The target is a surface-adhesin protein E-like domain-containing protein from Alphaproteobacteria.

Target sequence: MIKKLIIFFTLFIVFFSNKAFADWEKFGETESATYYINFNETSYDDKYIYYWVLTDYFKEQENSFITSKYFSKKVYKQTDCKRFRTSAMQIILYENKMSEGNILINESYKESSFTTPIFESIGFEELEQICSHIEK

Starting nanobody, numbered sequentially along the chain: QWQLVESGGGLVQAGGSLRLSCTASGFTSPINVMGWYRQTAGNEREWVALILYMGRTNYADSVKGRFTISRDNAKNTVYLQMNSLKPEDTAVYYCTAEVHKSPYSSKEYWGQGTPVTVSS

This is the structural model for those sequences.
Amino acid sequence: MIKKLIIFFTLFIVFFSNKAFADWEKFGETESATYYINFNETSYDDKYIYYWVLTDYFKEQENSFITSKYFSKKVYKQTDCKRFRTSAMQIILYENKMSEGNILINESYKESSFTTPIFESIGFEELEQICSHIEK
Amino acid sequence: QWQLVESGGGLVQAGGSLRLSCTASGFTSPINVMGWYRQTAGNEREWVALILYMGRTNYADSVKGRFTISRDNAKNTVYLQMNSLKPEDTAVYYCTAEVHKSPYSSKEYWGQGTPVTVSS
């Protein structure tokens, strides 16, 4: 009985460390999606930190510019941790969950458009996580 | 019509203190961020401090440890306590307010400014 429980627990740990979850760290969840940051693909200049945020939807999503439905989205962010503001620099829509399958939209933006997220929003939690990461 | 009304500026000797206030009125939504900028003649406006609705603050390096920002959400008022003032703090100080227009956009509003002069 006890030996079976220990083996089961060990297998459970190994299962959670698969490649798909090794690169993405969950930081929040809403009724529509689970949200992740890739802390291993950050870069930094004098003012900003750059990173990917993944939105993994529970249900398929529609977009007026594509005929296929999508299940996940990656956004490349440029964040000012001193002023607590962020800008989306690139948006990629994926056919399948967890940024898998065909890329349906891939748009990059030349100019920054910064906003400060509202308290208790997913965007606010995103900035809390990424900004505390660089401060150690 | 919205307003941002600054007060508390004036003339003070180096090493002294001033407390600036800015009261926001006529806003139909909660003000997400309030803050202060300053400007000297011939230069761009310089960010000084900010405070979010829930009380998170940050400061420019040049004022950190000397200035303290606070806000009273019930009064829609932001304060800047300026201690250990230096002649290089001489500037016109502008109150700012950021309000969300949508989940993905915001608008920043500016007061008319209050002059602060620090004499040696």
């Amino acid at each position: 009985m006890i030996k079976k429980l220990i083996i089961f627990f060990t297998l459970f740990i190994v299962f959670f460390s698969n490649k798909a979850f090794a690169d993405w760290e969950k930081f929040g969840e809403t009724e529509s999606a689970t949200y992740y940051i890739n802390f291993n693909e950050t870069s930094y200049d004098d003012k900003y930190i750059y990173y990917w945020v993944l939105t993994d939807y529970f249900k398929e999503q529609e977009n007026s510019f594509i005929t296929s439905k999508y299940f996940s989205k990656k956004v490349y962010k440029q964040t000012d941790c001193k002023r607590f503001r962020t800008s989306a620099m690139q948006i990629i829509l994926y056919e399948n969950k967890m940024s898998e399958g065909n890329i349906l939209i891939n748009e990059s933006y030349k100019e920054s458009s910064f906003t400060t997220p509202i308290f208790e929003s997913i965007g606010f939690e995103e900035l809390e996580q990424i900004c505390s990461h660089i401060e150690k | 019509q919205w307003q941002l009304v600054e007060s508390g500026g004036g003339l003070v000797q180096a090493g002294g203190s001033l407390r600036l206030s800015c009261t926001a009125s006529g806003f139909t939504s909660p003000i997400n961020v309030m803050g202060w900028y300053r400007q000297t003649a011939g230069n761009e406006r310089e960010w000084v401090a900010l405070i979010l609705y829930m009380g998170r603050t940050n400061y420019a390096d040049s004022v950190k440890g000397r200035f303290t920002i606070s806000r009273d959400n019930a009064k829609n008022t932001v304060y800047l306590q300026m201690n250990s003032l230096k002649p290089e703090d001489t500037a016109v100080y502008y109150c700012t307010a950021e309000v969300h227009k949508s989940p993905y956009s915001s608008k920043e509003y500016w007061g008319q400014g209050t002059p602060v002069t620090v004499s040696s």

All structures and changes in binding described here are computational predictions, and none has been measured.

## Mutant 1: S105->T

S105->T, in the binder's CDR3, scores above the starting design. Serine only grazes target T115, and threonine does the same. The mutation keeps the hydroxyl and adds a methyl group, which might steady the local loop conformation, but the contacts themselves do not explain the gain. This mutant becomes the incumbent, the best design so far and the one on which the next mutation is made.

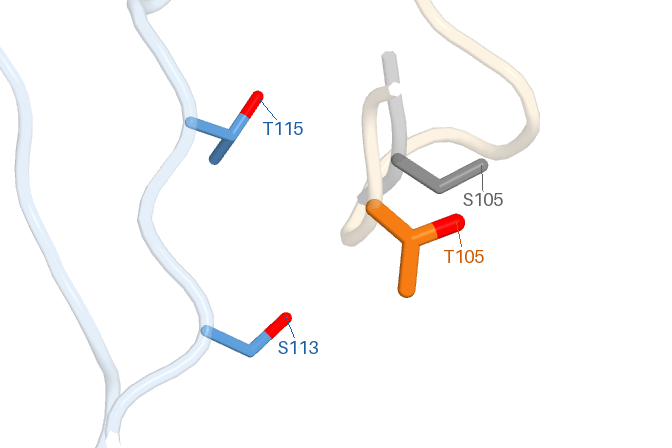
S105->T, with the old side chain in gray, the new one in orange, and target S113 and T115 in blue. These views use one predicted model apiece and draw its polar contacts as dashes; only those that persist from model to model count as bonds in the text.

## Mutant 2: N58->T

With N58->T in CDR2, the modelled interaction is essentially unchanged. Asparagine forms a hydrogen bond to the backbone of target K82, whereas the shorter threonine rests against target K82 and R83 without that bond. Elsewhere, binder Y104 gains a hydrogen bond to target K73, and binder S106 settles against target T115. These gains may offset the loss, and the incumbent keeps N58.

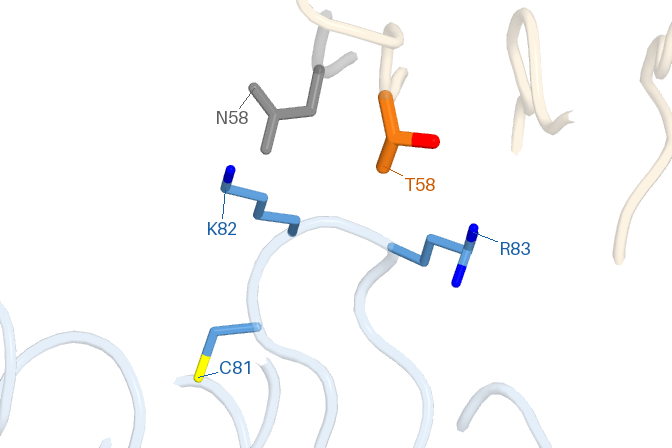
N58->T beside target C81, K82 and R83.

## Mutant 3: S106->L

The CDR3 mutation S106->L scores far below the incumbent. Serine makes only glancing contact with target F114 and T115, yet with leucine in its place the binder cannot be positioned reliably on the target. A light contact evidently need not mean a free position: there may be too little room for a larger side chain, or the hydroxyl may matter. S106 is retained.

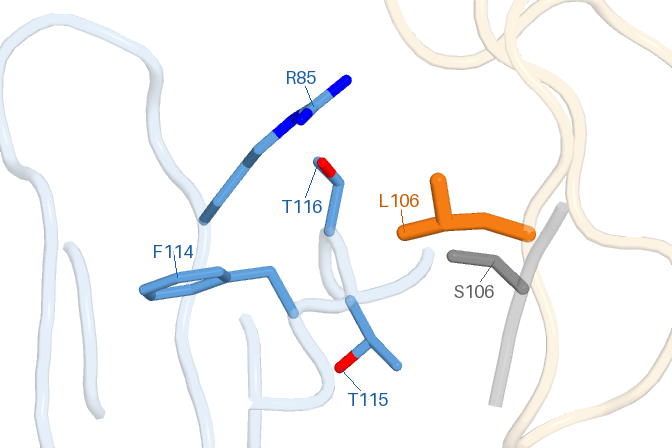
S106->L with target R85, F114, T115 and T116.

## Mutant 4: R56->K + E98->A

Combining R56->K in CDR2 with E98->A in CDR3 makes the modelled interaction much weaker. In the incumbent, R56 lies against target F84 and forms a salt bridge with target E128, while E98 hydrogen-bonds to target T116, including its backbone. The mutant yields no dependable complex. Lysine keeps the charge but lacks arginine's flat guanidinium group, and alanine has no side-chain hydrogen bond acceptor. Either mutation could be responsible, and neither is carried forward.

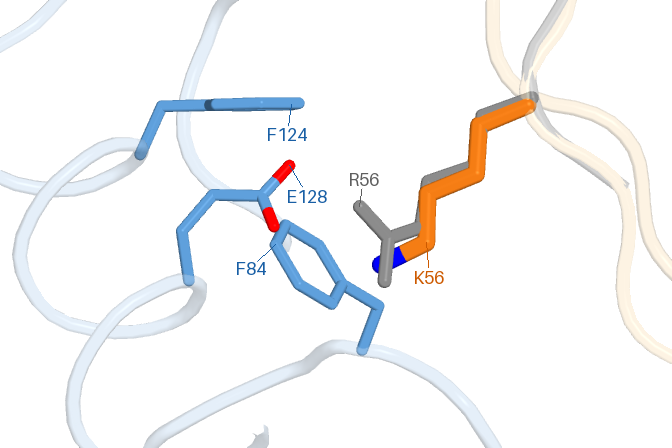
R56->K, laid onto the earlier design's pose, with target F84, F124 and E128.

## Mutant 5: L52->F

L52->F, in CDR2, falls far below the incumbent. Leucine sits among target F84, T116 and F124, a largely hydrophobic patch suited to its aliphatic side chain. Phenylalanine is also hydrophobic, but the predicted placement of this mutant is uncertain. Its larger, rigid ring probably does not fit the space that leucine occupies, so L52 stays.

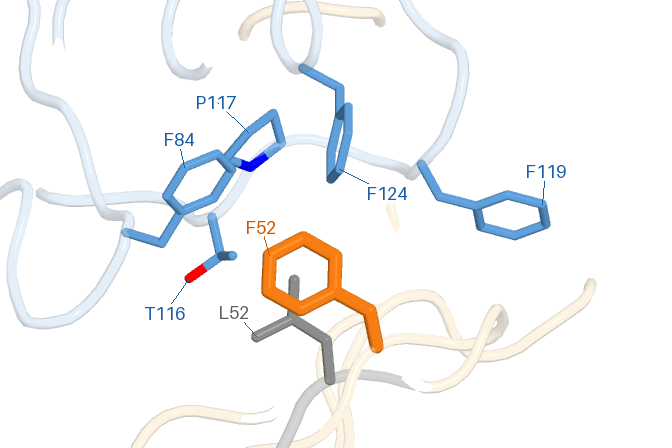
L52->F among target F84, T116, P117, F119 and F124.

## Mutant 6: N32->H + M54->D

The modelled interaction weakens greatly when N32->H in CDR1 is paired with M54->D in CDR2. Beforehand, binder N32 hydrogen-bonds to the backbone of target T116, and binder M54 lies against target F119 and F124. Afterwards, no binding mode is predicted with confidence. Histidine may be unable to reproduce the geometry of the amide's hydrogen bond, and aspartate would put a charge against aromatic rings. The two effects cannot be separated here, and both mutations are dropped.

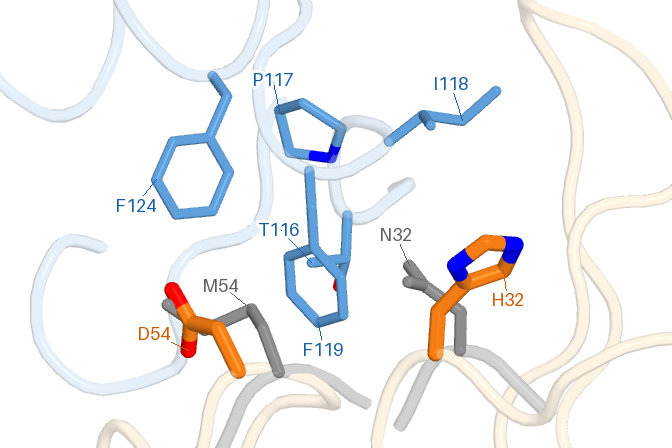
N32->H + M54->D with target T116, P117, I118, F119 and F124.

## Mutant 7: P30->R

P30->R, in CDR1, makes the modelled interaction stronger. Neither proline nor arginine keeps a consistent contact with the target, so direct interactions do not account for the result. Removing proline's backbone constraint could help CDR1 position the neighbouring N32 and V33, or the added charge could act at a distance, but both ideas are conjecture. The new incumbent carries S105->T + P30->R.

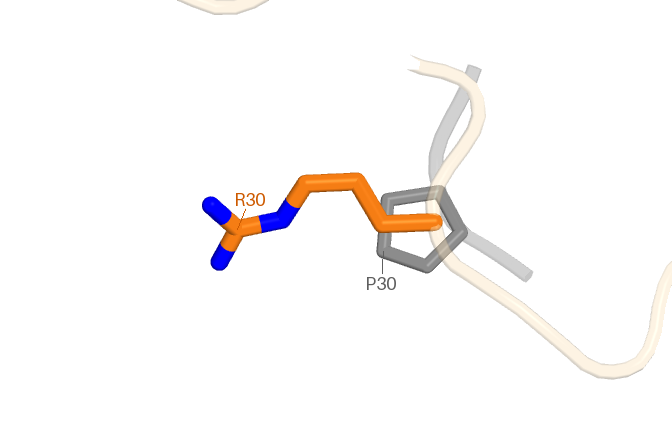
P30->R, with no target residue near enough to be drawn.

## Mutant 8: Y104->K

A mutant bearing Y104->K in CDR3 scores far below the incumbent. Tyrosine only brushes target T115, and the lysine mutant has no reliable predicted arrangement from which to read new contacts. The hydrogen bond seen in mutant 2 shows that this position can reach target K73, so repulsion between the two lysines is a plausible cause. The mutation is not kept.

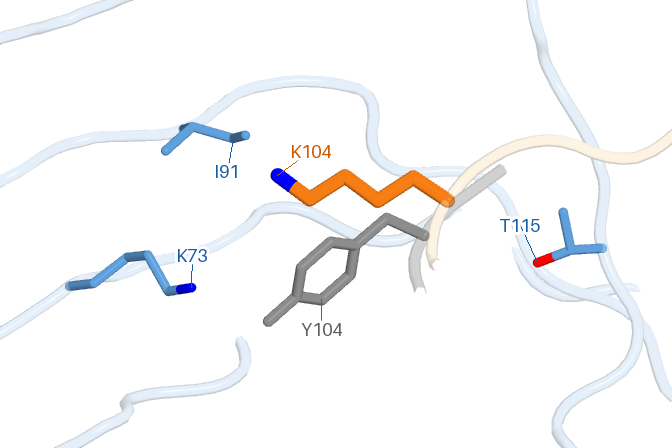
Y104->K near target K73, I91 and T115.

## Mutant 9: M54->N

After M54->N in CDR2, the modelled interaction gets weaker. Asparagine still lies against target F119, as methionine does, but a short polar amide is probably a poorer partner for an aromatic ring than a flexible, nonpolar thioether. The salt bridge between binder E98 and target R85 also disappears, although its share in the decline is unclear. The incumbent keeps M54.

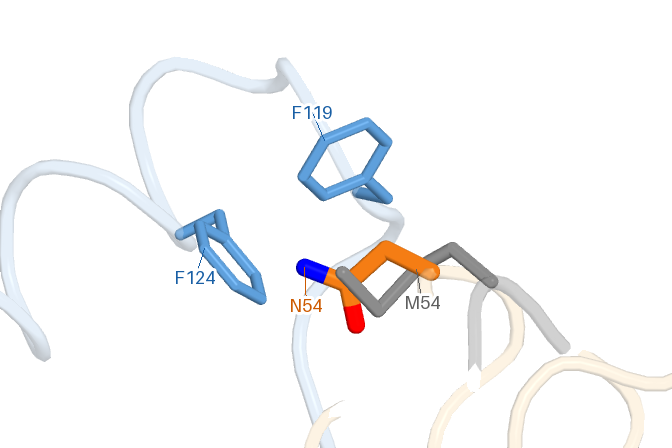
M54->N beside target F119 and F124.

## Mutant 10: E98->Q

E98->Q, in CDR3, scores far below the incumbent. Glutamate here forms a salt bridge with target R85 in addition to its hydrogen bonds with the side chain and backbone of target T116. With glutamine, the model cannot settle on a trustworthy complex. The two residues are nearly the same size, which points to the carboxylate as the important feature: the amide removes the charge and replaces an accepting oxygen with a donor group. E98 remains in place.

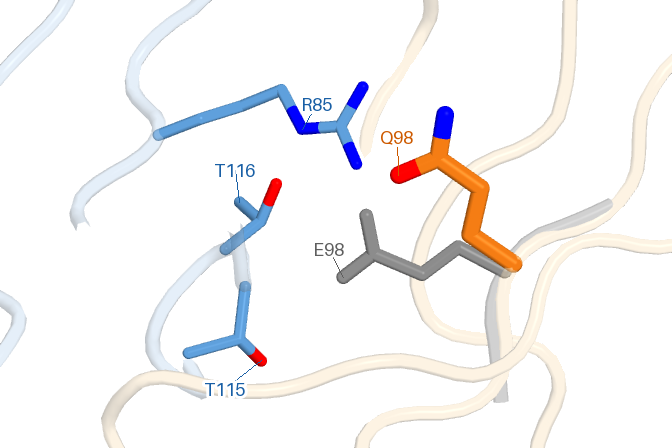
E98->Q, superimposed on the earlier design's pose, with target R85, T115 and T116.

## Mutant 11: M54->W + E98->L

Together, M54->W in CDR2 and E98->L in CDR3 leave the modelled interaction much weaker. In the incumbent, M54 meets target F119 and E98 makes polar contacts with target R85 and T116, but the mutant's placement is too uncertain for comparison. Leucine cannot supply the carboxylate's bonds, which, given the result of E98->Q, may be enough to explain the decline. Tryptophan therefore cannot be judged on its own. Neither mutation is adopted.

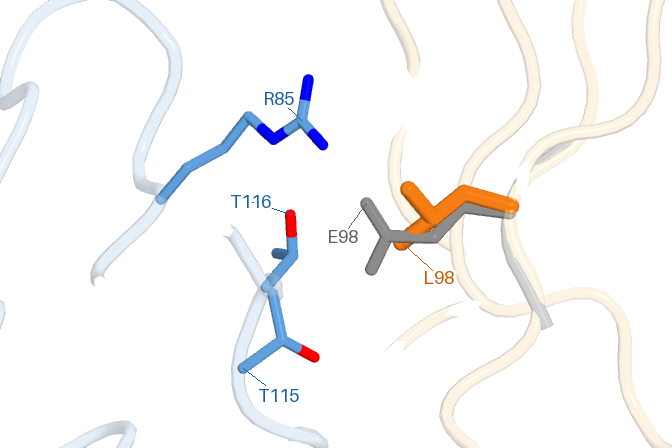
E98->L, laid onto the earlier design's pose, with target R85, T115 and T116.

## Mutant 12: N58->I

N58->I puts this CDR2 mutant below the incumbent. Isoleucine leans against target R83 and gives up asparagine's hydrogen bond to the backbone of target K82. Binder S106 also loses the hydrogen bond it now makes with target T115.

Other shifts look favorable: binder Y104 gains a hydrogen bond to target K73 and contacts with target A88 and I91, and binder K64 is no longer close to the like charge of target K82. Apparently these do not compensate. Since threonine also loses the K82 bond at no net cost, isoleucine's bulk, its lack of polarity or the accompanying rearrangement may be the difference. N58 is retained.

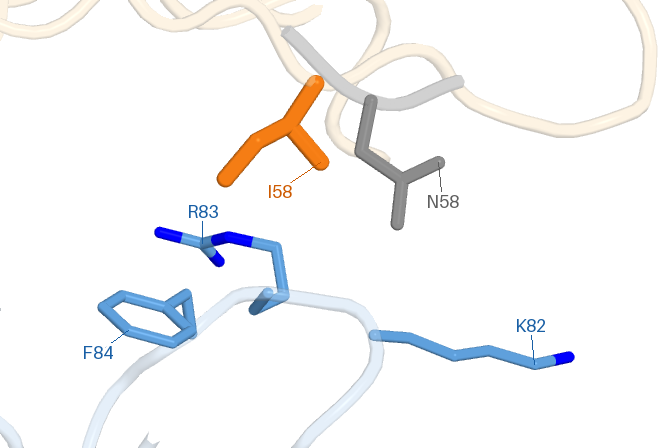
N58->I beside target K82, R83 and F84.

## Mutant 13: S106->Y

The modelled interaction becomes far weaker with S106->Y in CDR3. The incumbent's serine nestles against target T115 and hydrogen-bonds to it, whereas the tyrosine mutant finds no convincing position on the target. Tyrosine has a hydroxyl too, but carries it at the far end of a large ring, where it is unlikely to stand in for that of serine. The incumbent is unchanged.

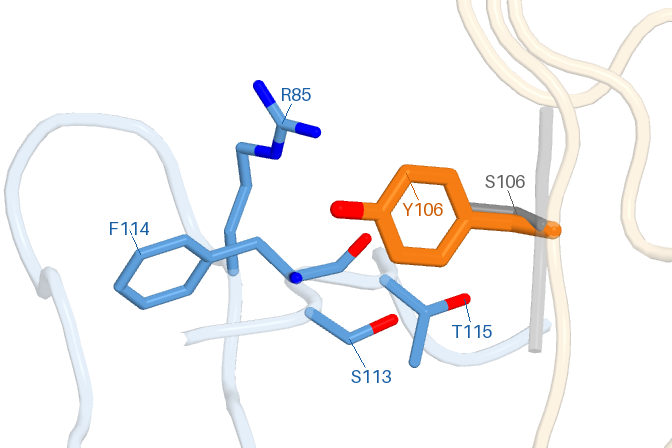
S106->Y, overlaid on the earlier design's pose, with target R85, S113, F114 and T115.

## Mutant 14: S106->H

S106->H, at the same CDR3 position, scores far below the incumbent. Serine's close, hydrogen-bonded contact with target T115 gives way to a complex too uncertain to interpret. Leucine, tyrosine and histidine differ widely in chemistry, yet all are larger than serine and all fare very poorly. Limited space is the simplest common explanation, and S106 stays.

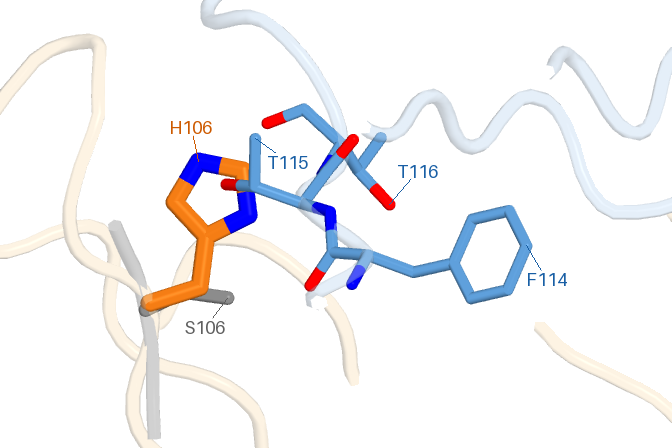
S106->H, laid onto the earlier design's pose, with target F114, T115 and T116.

## Mutant 15: V33->L

V33->L, in CDR1, sharply weakens the modelled interaction. Valine sits against target T116, and the leucine mutant cannot be placed with any assurance. Binder N32, E98 and H100 all form hydrogen bonds to that same threonine in the starting design. Even one extra carbon and a shifted branch point could crowd such a cluster, despite the conserved hydrophobic character. V33 is kept.

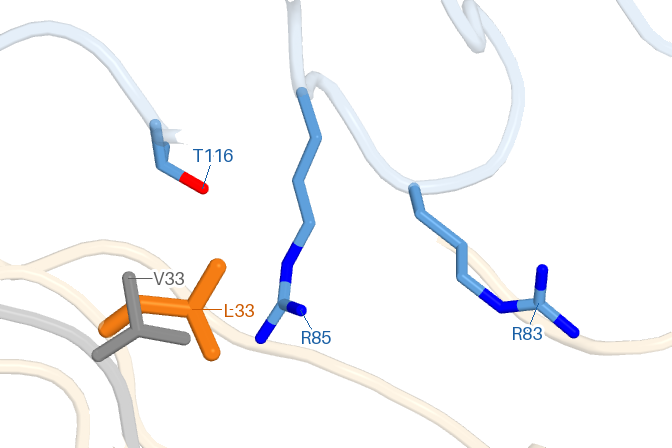
V33->L with target R83, R85 and T116.

## Mutant 16: T28->K + Y104->D

The pairing of T28->K in CDR1 with Y104->D in CDR3 scores above the incumbent. Binder position 28 has no persistent target contact before or after, and aspartate at 104 only skims target T115, as tyrosine does. Elsewhere, binder K64 is no longer near target K82, which may relieve some repulsion. Binder E98 loses its salt bridge with target R85, suggesting that this bridge is dispensable.

A negative charge in the vicinity of target K73 could be favorable, which would agree with the poor result of Y104->K. However, no new salt bridge appears, and neither mutation is tested alone, so the gain belongs to the pair. Both enter the incumbent.

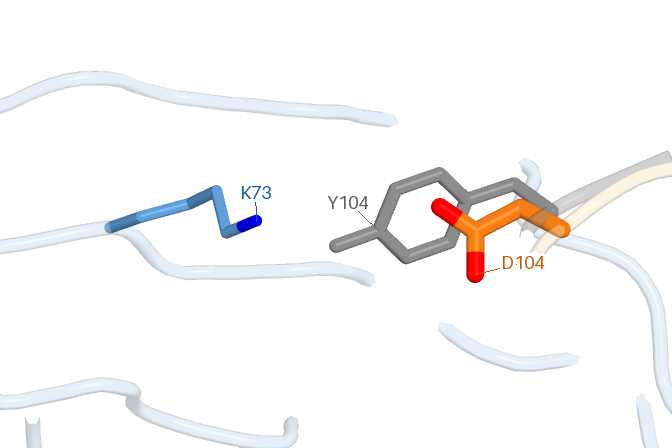
Y104->D with target K73.

## Mutant 17: R56->I

With R56->I in CDR2, the modelled interaction gets much weaker. Isoleucine preserves arginine's contact with target F84 and adds one with target F124, but the salt bridge to target E128 is gone. The added hydrophobic contact seems a poor substitute for that charge pairing. Arginine, which can lie along an aromatic ring while reaching a carboxylate, is retained.

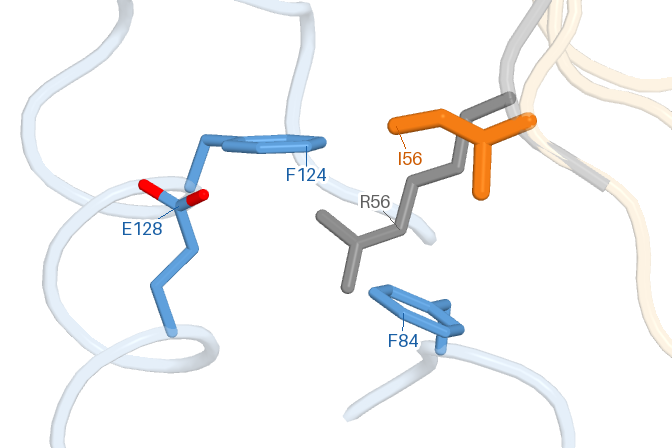
R56->I among target F84, F124 and E128.

## The final design and the target's preferences

The best design overall is mutant 16, which carries T28->K + P30->R + Y104->D + S105->T. It scores far above the starting design, and its interface is predicted with moderate confidence.

Final sequence: QWQLVESGGGLVQAGGSLRLSCTASGFKSRINVMGWYRQTAGNEREWVALILYMGRTNYADSVKGRFTISRDNAKNTVYLQMNSLKPEDTAVYYCTAEVHKSPDTSKEYWGQGTPVTVSS

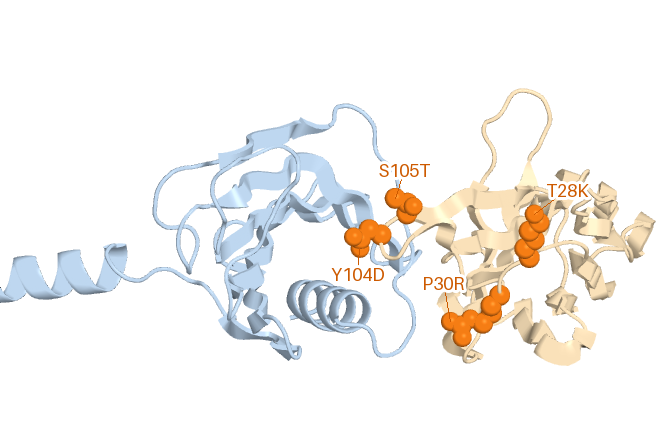
The whole final complex, with the target in pale blue, the binder in pale orange, and side chains that differ from the start as orange spheres.

The predictions favor a binder that fits closely around target T116. Binder N32, E98 and H100 hydrogen-bond to its backbone, V33 and L52 lie against it, and S106 bonds to the adjacent target T115. The preferred side chains are a carboxylate at 98, a small hydroxyl-bearing residue at 106, and aliphatic groups no larger than valine at 33 and leucine at 52.

Around this core, the predictions favor nonpolar methionine at 54 against target F119, and arginine at 56 spanning target F84 and E128. At 58, beside target K82, the small polar residues asparagine and threonine do about equally well. Binder W47 and L50 cover target R83, and binder D61 pairs with target K82, although these positions, like H100, are not varied.

The gains come from positions with little or no direct contact: threonine at 105, arginine at 30, and lysine at 28 together with aspartate at 104. The changes to avoid, according to the predictions, are added bulk at 33, 52 or 106, loss of charge at 56 or 98, a short polar residue at 54, isoleucine at 58 and lysine at 104.